Designing a minibinder for Mu-like prophage protein gp16

A histidine sits in the middle of this site on Mu-like prophage protein gp16 from Nitrosomonadales, with nonpolar side chains beside it and arginines and lysines farther out. All structures and binding outcomes described here come from computation, not from measurement.

Target sequence: MDTPQQRKRELALIHIAKTQLGLDDCTYRQLLWQLAKVRSSRDLDANGRQQLLAHFEQKGWRRSPPKKAARGAPKNRPSAQHAGLLGKIGALLTAMELPWHYAHGISQQMFKIERAEWCQPDQLRKIIAALNYKARKKTHA

Starting binder sequence: SMEFERALYEYYGQFLEMLKEVPPAEGIESRQYFLALLSAYEDDGDPDDVIDVLEDIIEYNSPNFYALMKRLLERMKEIRANQ

This is the structural model for those sequences.
């Protein structure tokens, strides 16, 4: 089925695969021409995109299952500063292999605020500090 | 456009600074998503295709980089609307 959403997904996969396989531009352009007689992935139809992805799989590329956004990740970010601080929290959570519920728990414990994204920037900085402290203890027994 | 390209590489610079703050293994994965955006731009320079790729991958980014990618998406749409 060729929908706009499927086109977007297949284009993303093509560019991910090109990057992961380390294809230079010359090799990539030759492949597009050989498989589909186009010079850009923009001009591929659905069959051409699927053929190119199948070719990448033959070369050893595996489609990674898409990682979901972290479970419980914030959906409303009202400011750039606020969004940046939430991004830093997300970075620390991923590094420590912890879910967002851990950050929400800190928010509840420290401030009685159910979700981290509802915290003010100063409160978010305190959550970041708590996560950094935990990360340091993890690396030293 | 020049403005679109400038925004894309400005955010790549911010992305590279964020990479210094994350474990190397996480950085490798997140870098591949940003490189896919650059690859889409280099393919034909079409802002619409770069926006399409970003809209698809944004939910699959590492949580560490989600806010940056969301801001980039908003900036790219602003530039497109003003062109």
């Amino acid at each position: 089925m060729d929908t706009p959403q499927q086109r977007k997904r297949e284009l993303a996969l093509i560019h991910i695969a090109k990057t992961q396989l380390g294809l230079d531009d010359c090799t990539y352009r030759q492949l597009l021409w050989q498989l589909a007689k186009v010079r850009s992935s923009r001009d591929l139809d659905a069959n051409g995109r699927q053929q190119l992805l199948a070719h990448f799989e033959q070369k050893g590329w595996r489609r990674s299952p898409p990682k979901k956004a972290a479970r419980g990740a914030p959906k409303n970010r009202p400011s750039a500063q606020h969004a940046g601080l939430l991004g830093k929290i997300g970075a620390l959570l991923t590094a420590m292999e912890l879910p967002w519920h851990y950050a929400h728990g800190i928010s509840q414990q420290m401030f009685k605020i159910e979700r981290a994204e509802w915290c003010q920037p100063d409160q978010l900085r305190k959550i970041i500090a708590a996560l950094n402290y935990k990360a340091r203890k993890k690396t030293h027994a | 456009s020049m403005e679109f390209e400038r925004a894309l590489y400005e955010y790549y610079g911010q992305f590279l600074e964020m990479l210094k703050e994350v474990p190397p293994a996480e950085g490798i994965e997140s870098r591949q998503y940003f490189l896919a955006l650059l690859s889409a731009y280099e393919d034909d320079g079409d802002p619409d295709d770069v926006i399409d790729v970003l809209e698809d991958i944004i939910e699959y980014n590492s949580p560490n980089f989600y806010a940056l990618m969301k801001r980039l998406l908003e900036r790219m749409k602003e530039i497109r609307a003003n062109q």

That histidine is the target's His15. The 83-residue binder faces it with helix 2, while helix 3 lies along the target's Arg7, Lys8, Arg9, Leu11 and Ala12. Every edit is to the binder. Each design is made from the best design so far and compared with it, beginning with the starting sequence.

1. Problem: Glu29 in helix 2 forms a salt bridge with target Lys67, while Asp52 in helix 3 pairs with target Arg7 and touches Lys8. What do Glu29Trp and Asp52Val do together? Solution: Computed binding goes down sharply, and no reliable pose emerges. Removing acids from opposite a basic surface is the likely cost, though neither edit can be singled out.

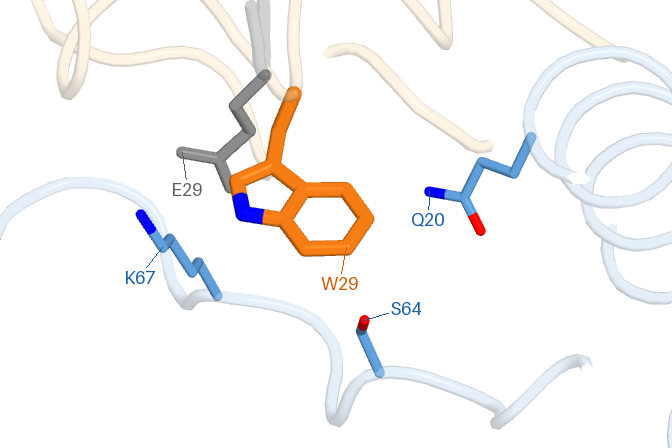
Glu29Trp overlaid on the earlier pose near target Gln20, Ser64 and Lys67, with the old side chain gray, the new one orange and target residues blue. Only one of the repeated predictions is pictured each time, with dashes for its possible hydrogen bonds; a bond that most other predictions lack is treated as absent in the text.

2. Problem: Asp43 in helix 2 rests on target His15, hydrogen-bonds to Tyr28, Ser40 and Ser41, and pairs with Arg29. Asp49 in helix 3 pairs with target Arg7. What follows from Asp43Ala with Asp49Pro? Solution: The modelled interaction gets much weaker, leaving the binder's placement uncertain. Alanine cannot sustain the polar network, and proline removes a charge and may distort the helix, so either could be responsible.

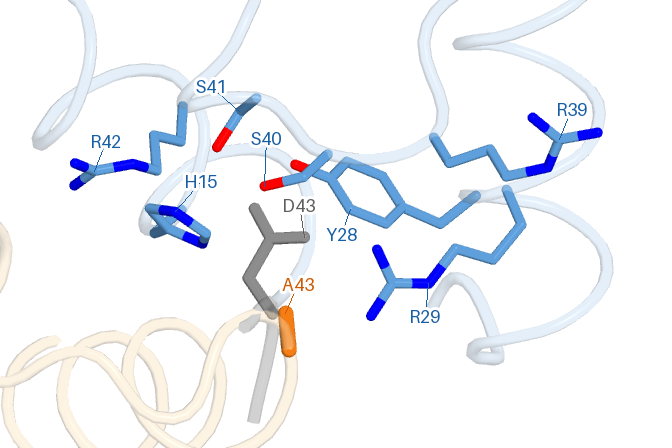
Asp43Ala overlaid on the earlier pose, among target His15, Tyr28, Arg29, Ser40 and Ser41.

3. Problem: In helix 2, Leu35 lies against target Thr19 and Ala40 against target His15. How does the binder respond to Leu35Phe and Ala40Tyr? Solution: The modelled interface deteriorates, and there is no dependable pose to inspect. One or both aromatic rings may be too bulky for the space between the helices.

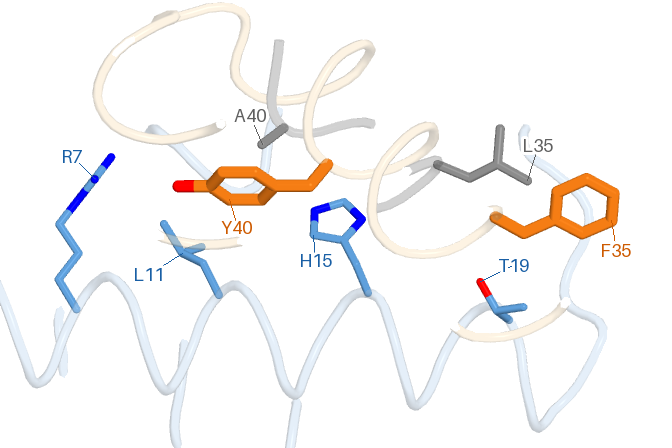
Ala40Tyr and Leu35Phe with target Arg7, Leu11, His15 and Thr19.

4. Problem: Glu29 pairs with target Lys67, and Asp43 engages the target's polar cluster of Tyr28, Arg29, Ser40 and Ser41. What happens with Glu29Gln and Asp43Gly? Solution: Computed binding goes far down, and the binder cannot be placed with confidence. Both edits remove a negative charge. Glycine also gives up the side-chain hydrogen bonds and may loosen helix 2, but its share of the loss is unknown.

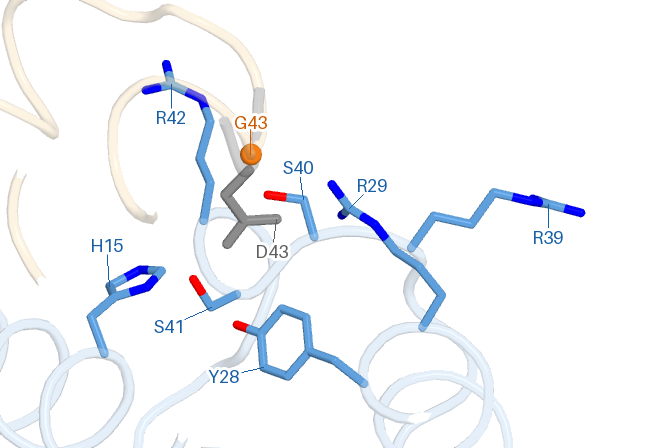
Asp43Gly superimposed on the earlier pose beside target His15, Tyr28, Arg29, Ser40 and Ser41.

5. Problem: Tyr60 in helix 3 leans on target Arg9 and Pro66. What is the effect of Tyr60Ile? Solution: The modelled interaction gets weaker, with no trustworthy pose. A short, branched, nonpolar side chain may be a poorer partner for this arginine and proline than a long ring with a polar tip.

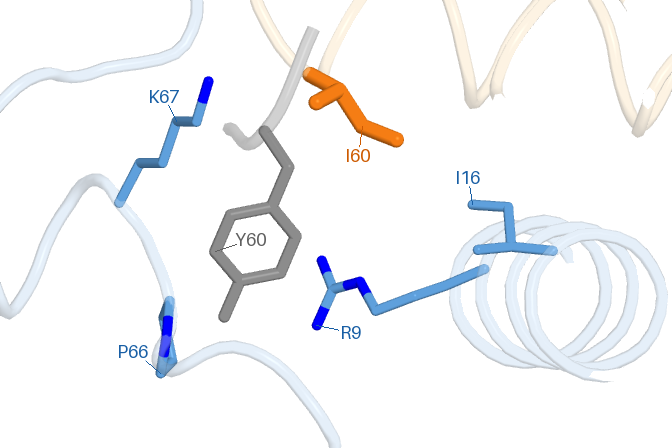
Tyr60Ile near target Arg9, Ile16, Pro66 and Lys67.

6. Problem: Asp49 links helix 3 to target Arg7 through a salt bridge. What does Asp49Gly do alone? Solution: The modelled interface deteriorates badly, and no clear binding arrangement remains. This single edit shows that the position matters, probably through its charge pairing, although glycine's flexibility could also unsettle the helix.

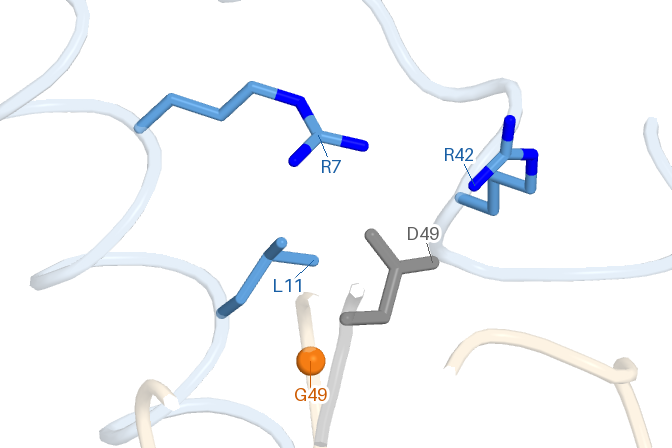
Asp49Gly overlaid on the earlier pose with target Arg7, Leu11 and Arg42.

7. Problem: Ser39 in helix 2 sits against target His15 and hydrogen-bonds to both it and Lys18. How does Ser39Gln fare? Solution: Computed binding goes down steeply, and the pose is unresolved. Glutamine can form hydrogen bonds too, but its longer side chain probably overshoots partners that serine's hydroxyl reaches at close range.

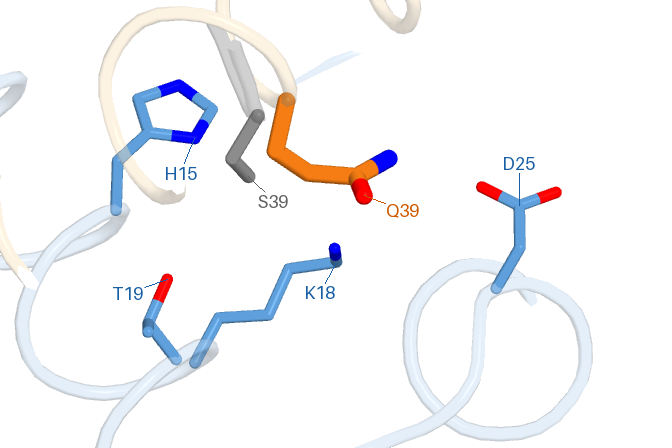
Ser39Gln placed on the earlier pose near target His15, Lys18, Thr19 and Asp25.

8. Problem: Ser62 lies in the loop after helix 3 and has no lasting contact with the target. What comes of Ser62Thr? Solution: The modelled interaction gets much stronger, and this becomes the best design so far, so Thr62 is carried forward. The binder shifts on the target, yet threonine makes no consistent contact either. The contacts do not explain the gain.

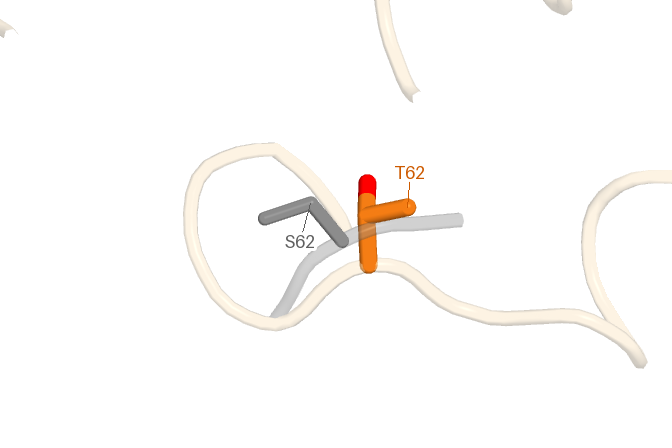
Ser62Thr with the old binder laid onto the new pose and no target residue near enough to draw.

9. Problem: Glu26 in helix 2 only grazes target Gln120, while Asp49 pairs with target Arg7 and now also touches Leu11. What do Glu26Ser and Asp49Glu bring? Solution: The modelled interface deteriorates severely, with no convincing pose. Glutamate keeps the charge at position 49, so aspartate's shorter reach may matter, but the edit at position 26 could contribute as well.

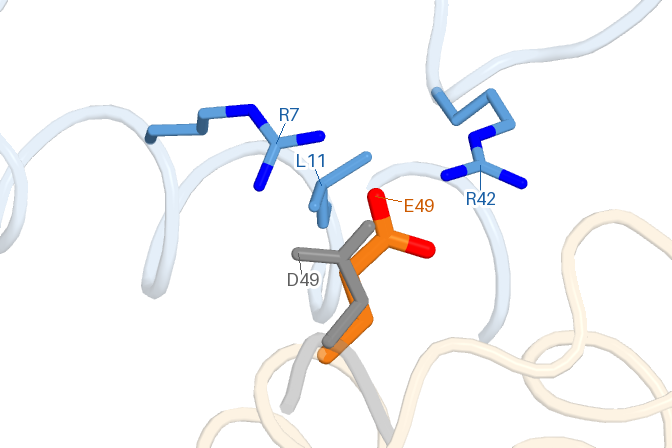
Asp49Glu superimposed on the earlier pose by target Arg7, Leu11 and Arg42.

10. Problem: Asp52 rests against target Lys8, and Tyr60 both touches and hydrogen-bonds to target Arg9. Where do Asp52Tyr and Tyr60Arg lead? Solution: Computed binding goes down. In a shifted pose, Tyr52 still meets Lys8, Arg60 lies on target Ile16 instead of Arg9, and the binder's Asp56 loses its packing and salt bridge with Arg9. Making helix 3 more positive plausibly suits this basic patch poorly.

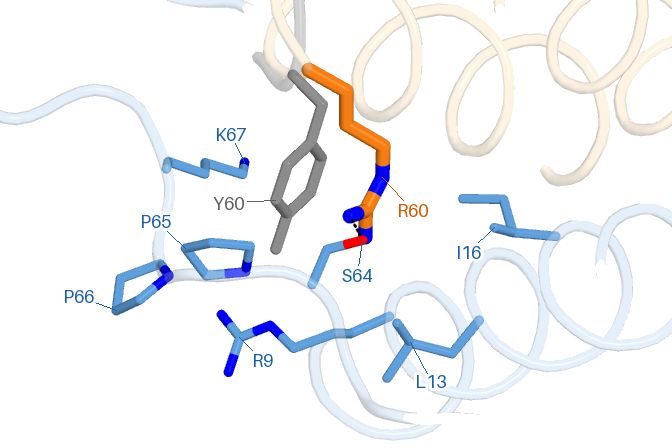
Tyr60Arg among target Arg9, Leu13, Ile16, Pro66 and Lys67.

11. Problem: Ala40 presents its methyl group to target His15. What does Ala40Tyr do without an accompanying edit? Solution: The modelled interaction gets far weaker. Tyrosine reaches target Leu11 as well as His15, and the binder moves, with its Asp43 gaining a hydrogen bond to His15 and its Asp49 a salt bridge to target Lys8. However, binder Asp44 and Asp46 lose their salt bridges to target Arg42, and binder Val53 leaves Leu11. The large ring seems to lever its neighbours out of place.

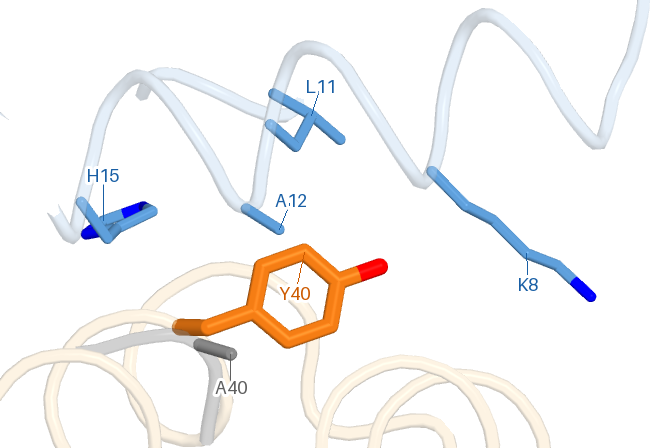
Ala40Tyr with the old binder laid onto the new pose, near target Lys8, Leu11, Ala12 and His15.

12. Problem: With Ala40 still lying against target His15, what is the result of Ala40Ile? Solution: Computed binding goes up, and Ile40 joins Thr62 in the best design so far. Isoleucine touches target Leu11 and His15, with a backbone hydrogen bond to the latter. As the pose adjusts, binder Asp43 gains a hydrogen bond to His15 and binder Asp56 meets target Lys8, though binder Asp44 loses its salt bridge to target Arg42. A medium-sized nonpolar group probably fills space that tyrosine overfills.

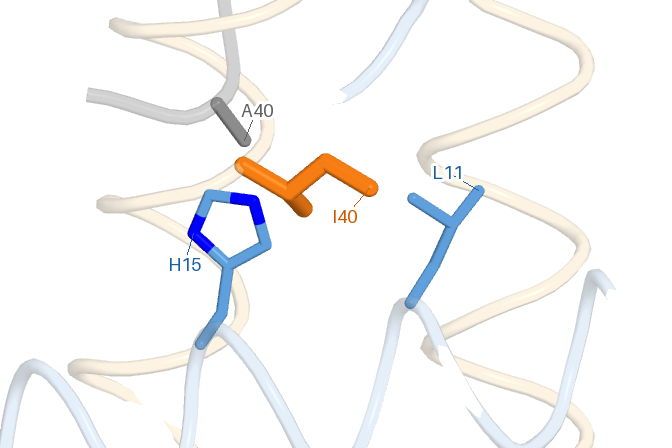
Ala40Ile beside target Leu11 and His15.

13. Problem: Asp44, at the end of helix 2, now simply lies against target Arg42. How does Asp44Met compare? Solution: The modelled interface deteriorates greatly. Methionine touches target Leu11 and Arg42 and makes a backbone hydrogen bond to Arg42, but the binder is displaced. Its Ile40 loses the hydrogen bond to target His15, its Asp49 leaves Leu11, and its Asp56 leaves target Arg9. The longer side chain appears to gain local contacts at the expense of the wider fit.

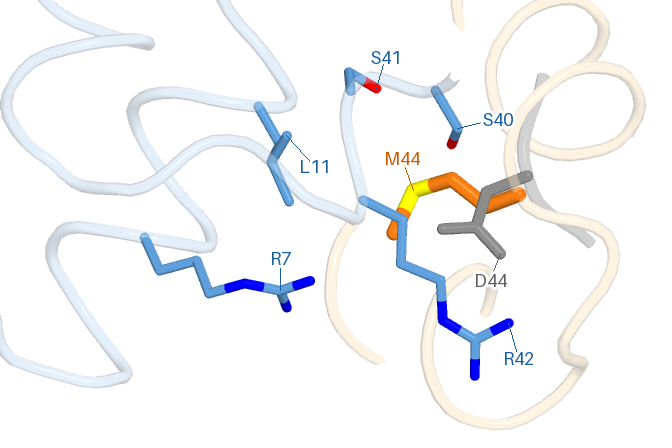
Asp44Met with target Arg7, Leu11, Ser40, Ser41 and Arg42.

14. Problem: Asp44 touches target Arg42 without forming a salt bridge. What happens with Asp44Glu? Solution: Computed binding goes down by a wide margin. Glutamate does form that salt bridge, along with hydrogen bonds to target Ser41 and Arg42. Yet the pose changes, binder Ile40 loses its contact with target Leu11 and its hydrogen bond to His15, and binder Asp43 loses its hydrogen bond to target Tyr28. As with methionine, extra length is the likely trouble.

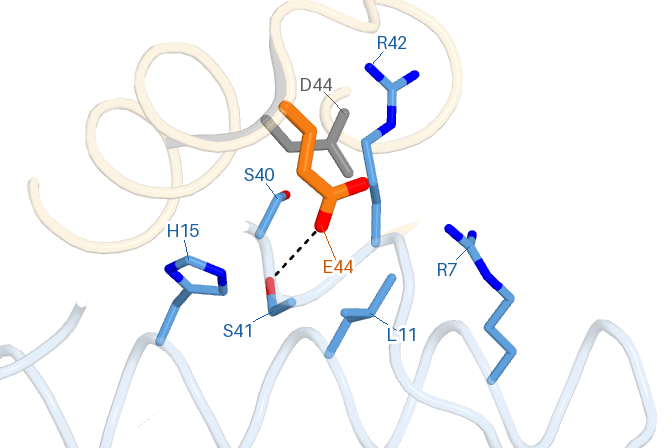
Asp44Glu near target Leu11, His15, Ser40, Ser41 and Arg42.

15. Problem: Ala25 in helix 2 has no persistent target partner, and Asp52 rests on target Lys8. What do Ala25Leu and Asp52Asn change? Solution: The modelled interaction gets a great deal weaker. Leu25 finds target Leu86 and Asn52 stays on Lys8, but in the altered pose binder Ile40 and Val53 both part from target Leu11. The lost charge or the new outlying contact could be drawing the binder out of position.

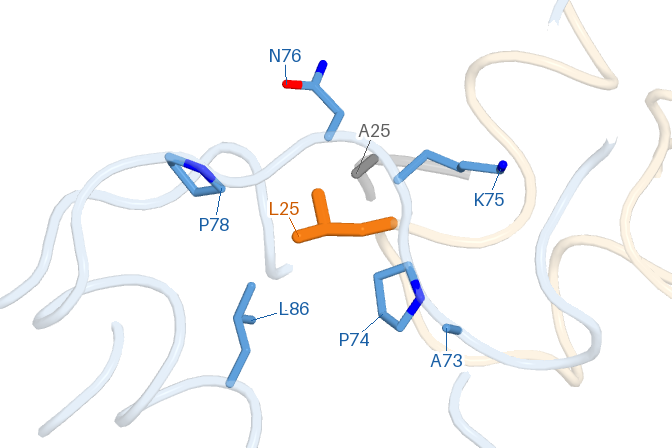
Ala25Leu among target Pro74, Lys75, Asn76, Pro78 and Leu86.

16. Problem: Pro23, in a binder loop, touches target Trp100, while Val53 in helix 3 sits on target Leu11 and Ala12. How do Pro23Ser and Val53Ile fare? Solution: The modelled interface deteriorates. Ser23 has no stable contact, and although Ile53 keeps valine's partners, the pose moves and binder Ile40 and Asp49 lose touch with Leu11. Crowding by the larger side chain and a looser loop are both plausible causes.

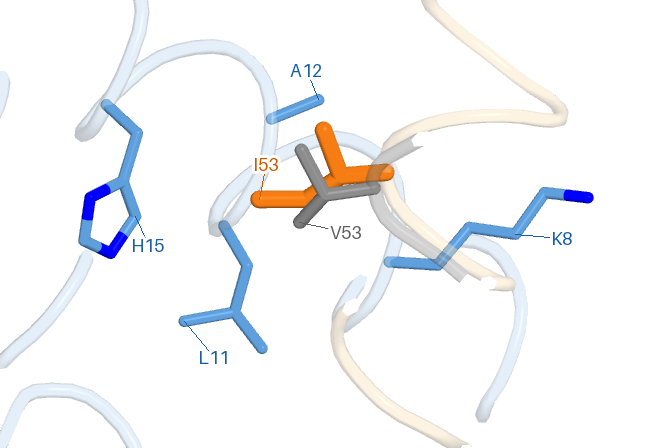
Val53Ile beside target Lys8, Leu11, Ala12 and His15.

17. Problem: Pro23 still meets target Trp100, and Val53 covers target Leu11 and Ala12. What follows from Pro23Val with Val53Glu? Solution: Computed binding goes down heavily, and no pose can be trusted. Pressing a carboxylate against nonpolar side chains is probably costly, even on a basic target, though the loop edit may add to the loss.

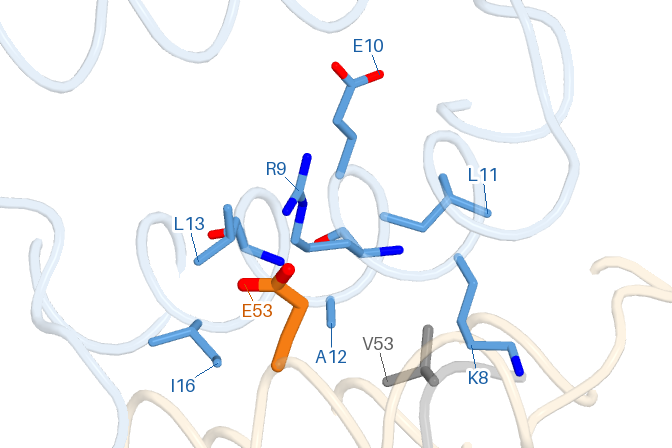
Val53Glu overlaid on the earlier pose near target Lys8, Arg9, Leu11, Ala12 and Ile16.

18. Problem: Asp44 lies against target Arg42, and Asp56 in helix 3 against target Lys8, Arg9 and Ala12. What do Asp44Ser and Asp56Val do together? Solution: The modelled interface improves, and both edits enter the best design so far. The new residues keep the same partners. In the shifted pose, binder Glu29 forms a salt bridge with target Lys67 and binder Glu59 a backbone-to-backbone hydrogen bond with it, while binder Ile40 and Asp49 leave target Leu11. Serine may fit where longer residues do not, and valine may suit Ala12 and the hydrocarbon stems of Lys8 and Arg9, but the credit cannot be divided.

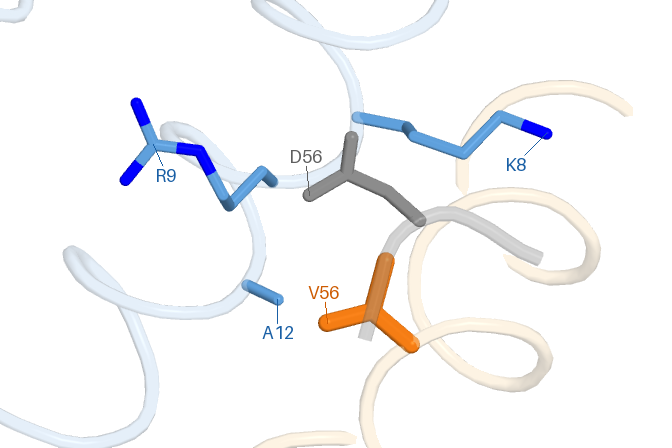
Asp56Val with target Lys8, Arg9 and Ala12.

19. Problem: Pro23 now just brushes target Glu114, and Tyr60 rests on target Pro66. What is the effect of Pro23Lys with Tyr60Glu? Solution: Computed binding stays about level, and the edits are not kept. Lys23 holds no regular contact. As the pose shifts, Glu60 forms a salt bridge with target Arg9 and a backbone hydrogen bond with target Lys67, while binder Glu59 loses its own to Lys67. The gains and losses may simply cancel.

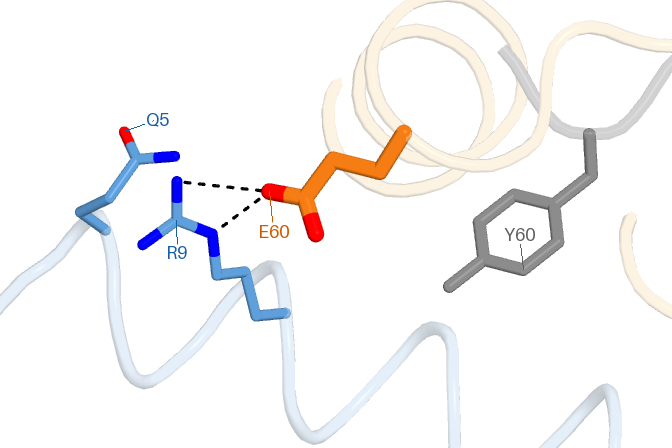
Tyr60Glu with the old binder laid onto the new pose, beside target Gln5 and Arg9.

The best design overall is design 18, which carries Ala40Ile, Asp44Ser, Asp56Val and Ser62Thr. Its modelled interaction is much stronger than that of the starting binder, and its interface is predicted with confidence.

Final binder sequence: SMEFERALYEYYGQFLEMLKEVPPAEGIESRQYFLALLSIYEDSGDPDDVIDVLEVIIEYNTPNFYALMKRLLERMKEIRANQ

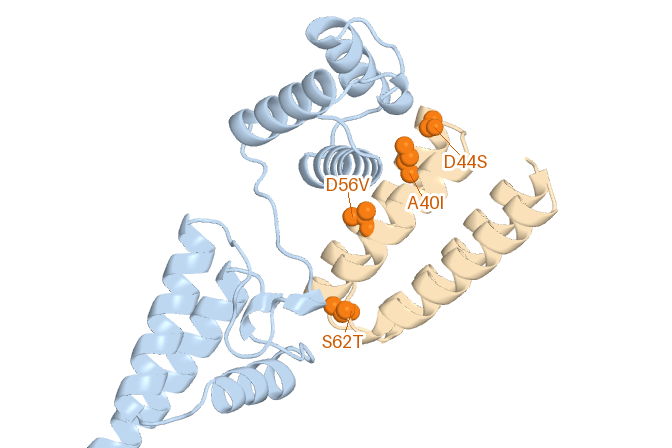
The whole final complex, with the target pale blue, the binder pale orange and the side chains that differ from the start as orange spheres.

What does this target want from a binder? Around its His15, the predictions favor closely sized side chains on binder helix 2: a small hydrogen-bonding serine at 39 and a medium nonpolar isoleucine at 40. Next to them, binder Asp43 engages target His15, Tyr28, Arg29, Ser40 and Ser41. It looks like an anchor, although it is only ever replaced alongside another edit. Binder Tyr33, Leu35 and Ala36 extend the packing over target Ile16 and Thr19, and position 44 does best with a short side chain.

Along helix 3, the predictions favor compact nonpolar residues bordered by acids. Binder Val53 and Val56 meet over target Ala12, Asp49 pairs with target Arg7 and Arg42, and Asp52 and Glu55 pair with target Lys8. Among these, only Asp49 is tested by a single edit. In the following loop, threonine at 62 is strongly favored over serine. It touches target Trp118 in the final model, but its benefit appears before that contact does.

The predictions argue against tyrosine at 40, glutamine at 39, long side chains at 44, glycine at 49 and isoleucine at 60. With less certainty, since the evidence comes from paired edits, they also discourage replacing Asp43 or Asp52, lengthening Asp49, enlarging or charging Val53, and placing arginine at 60. Throughout, they favor a side chain that fits the whole interface over one that merely adds contacts of its own.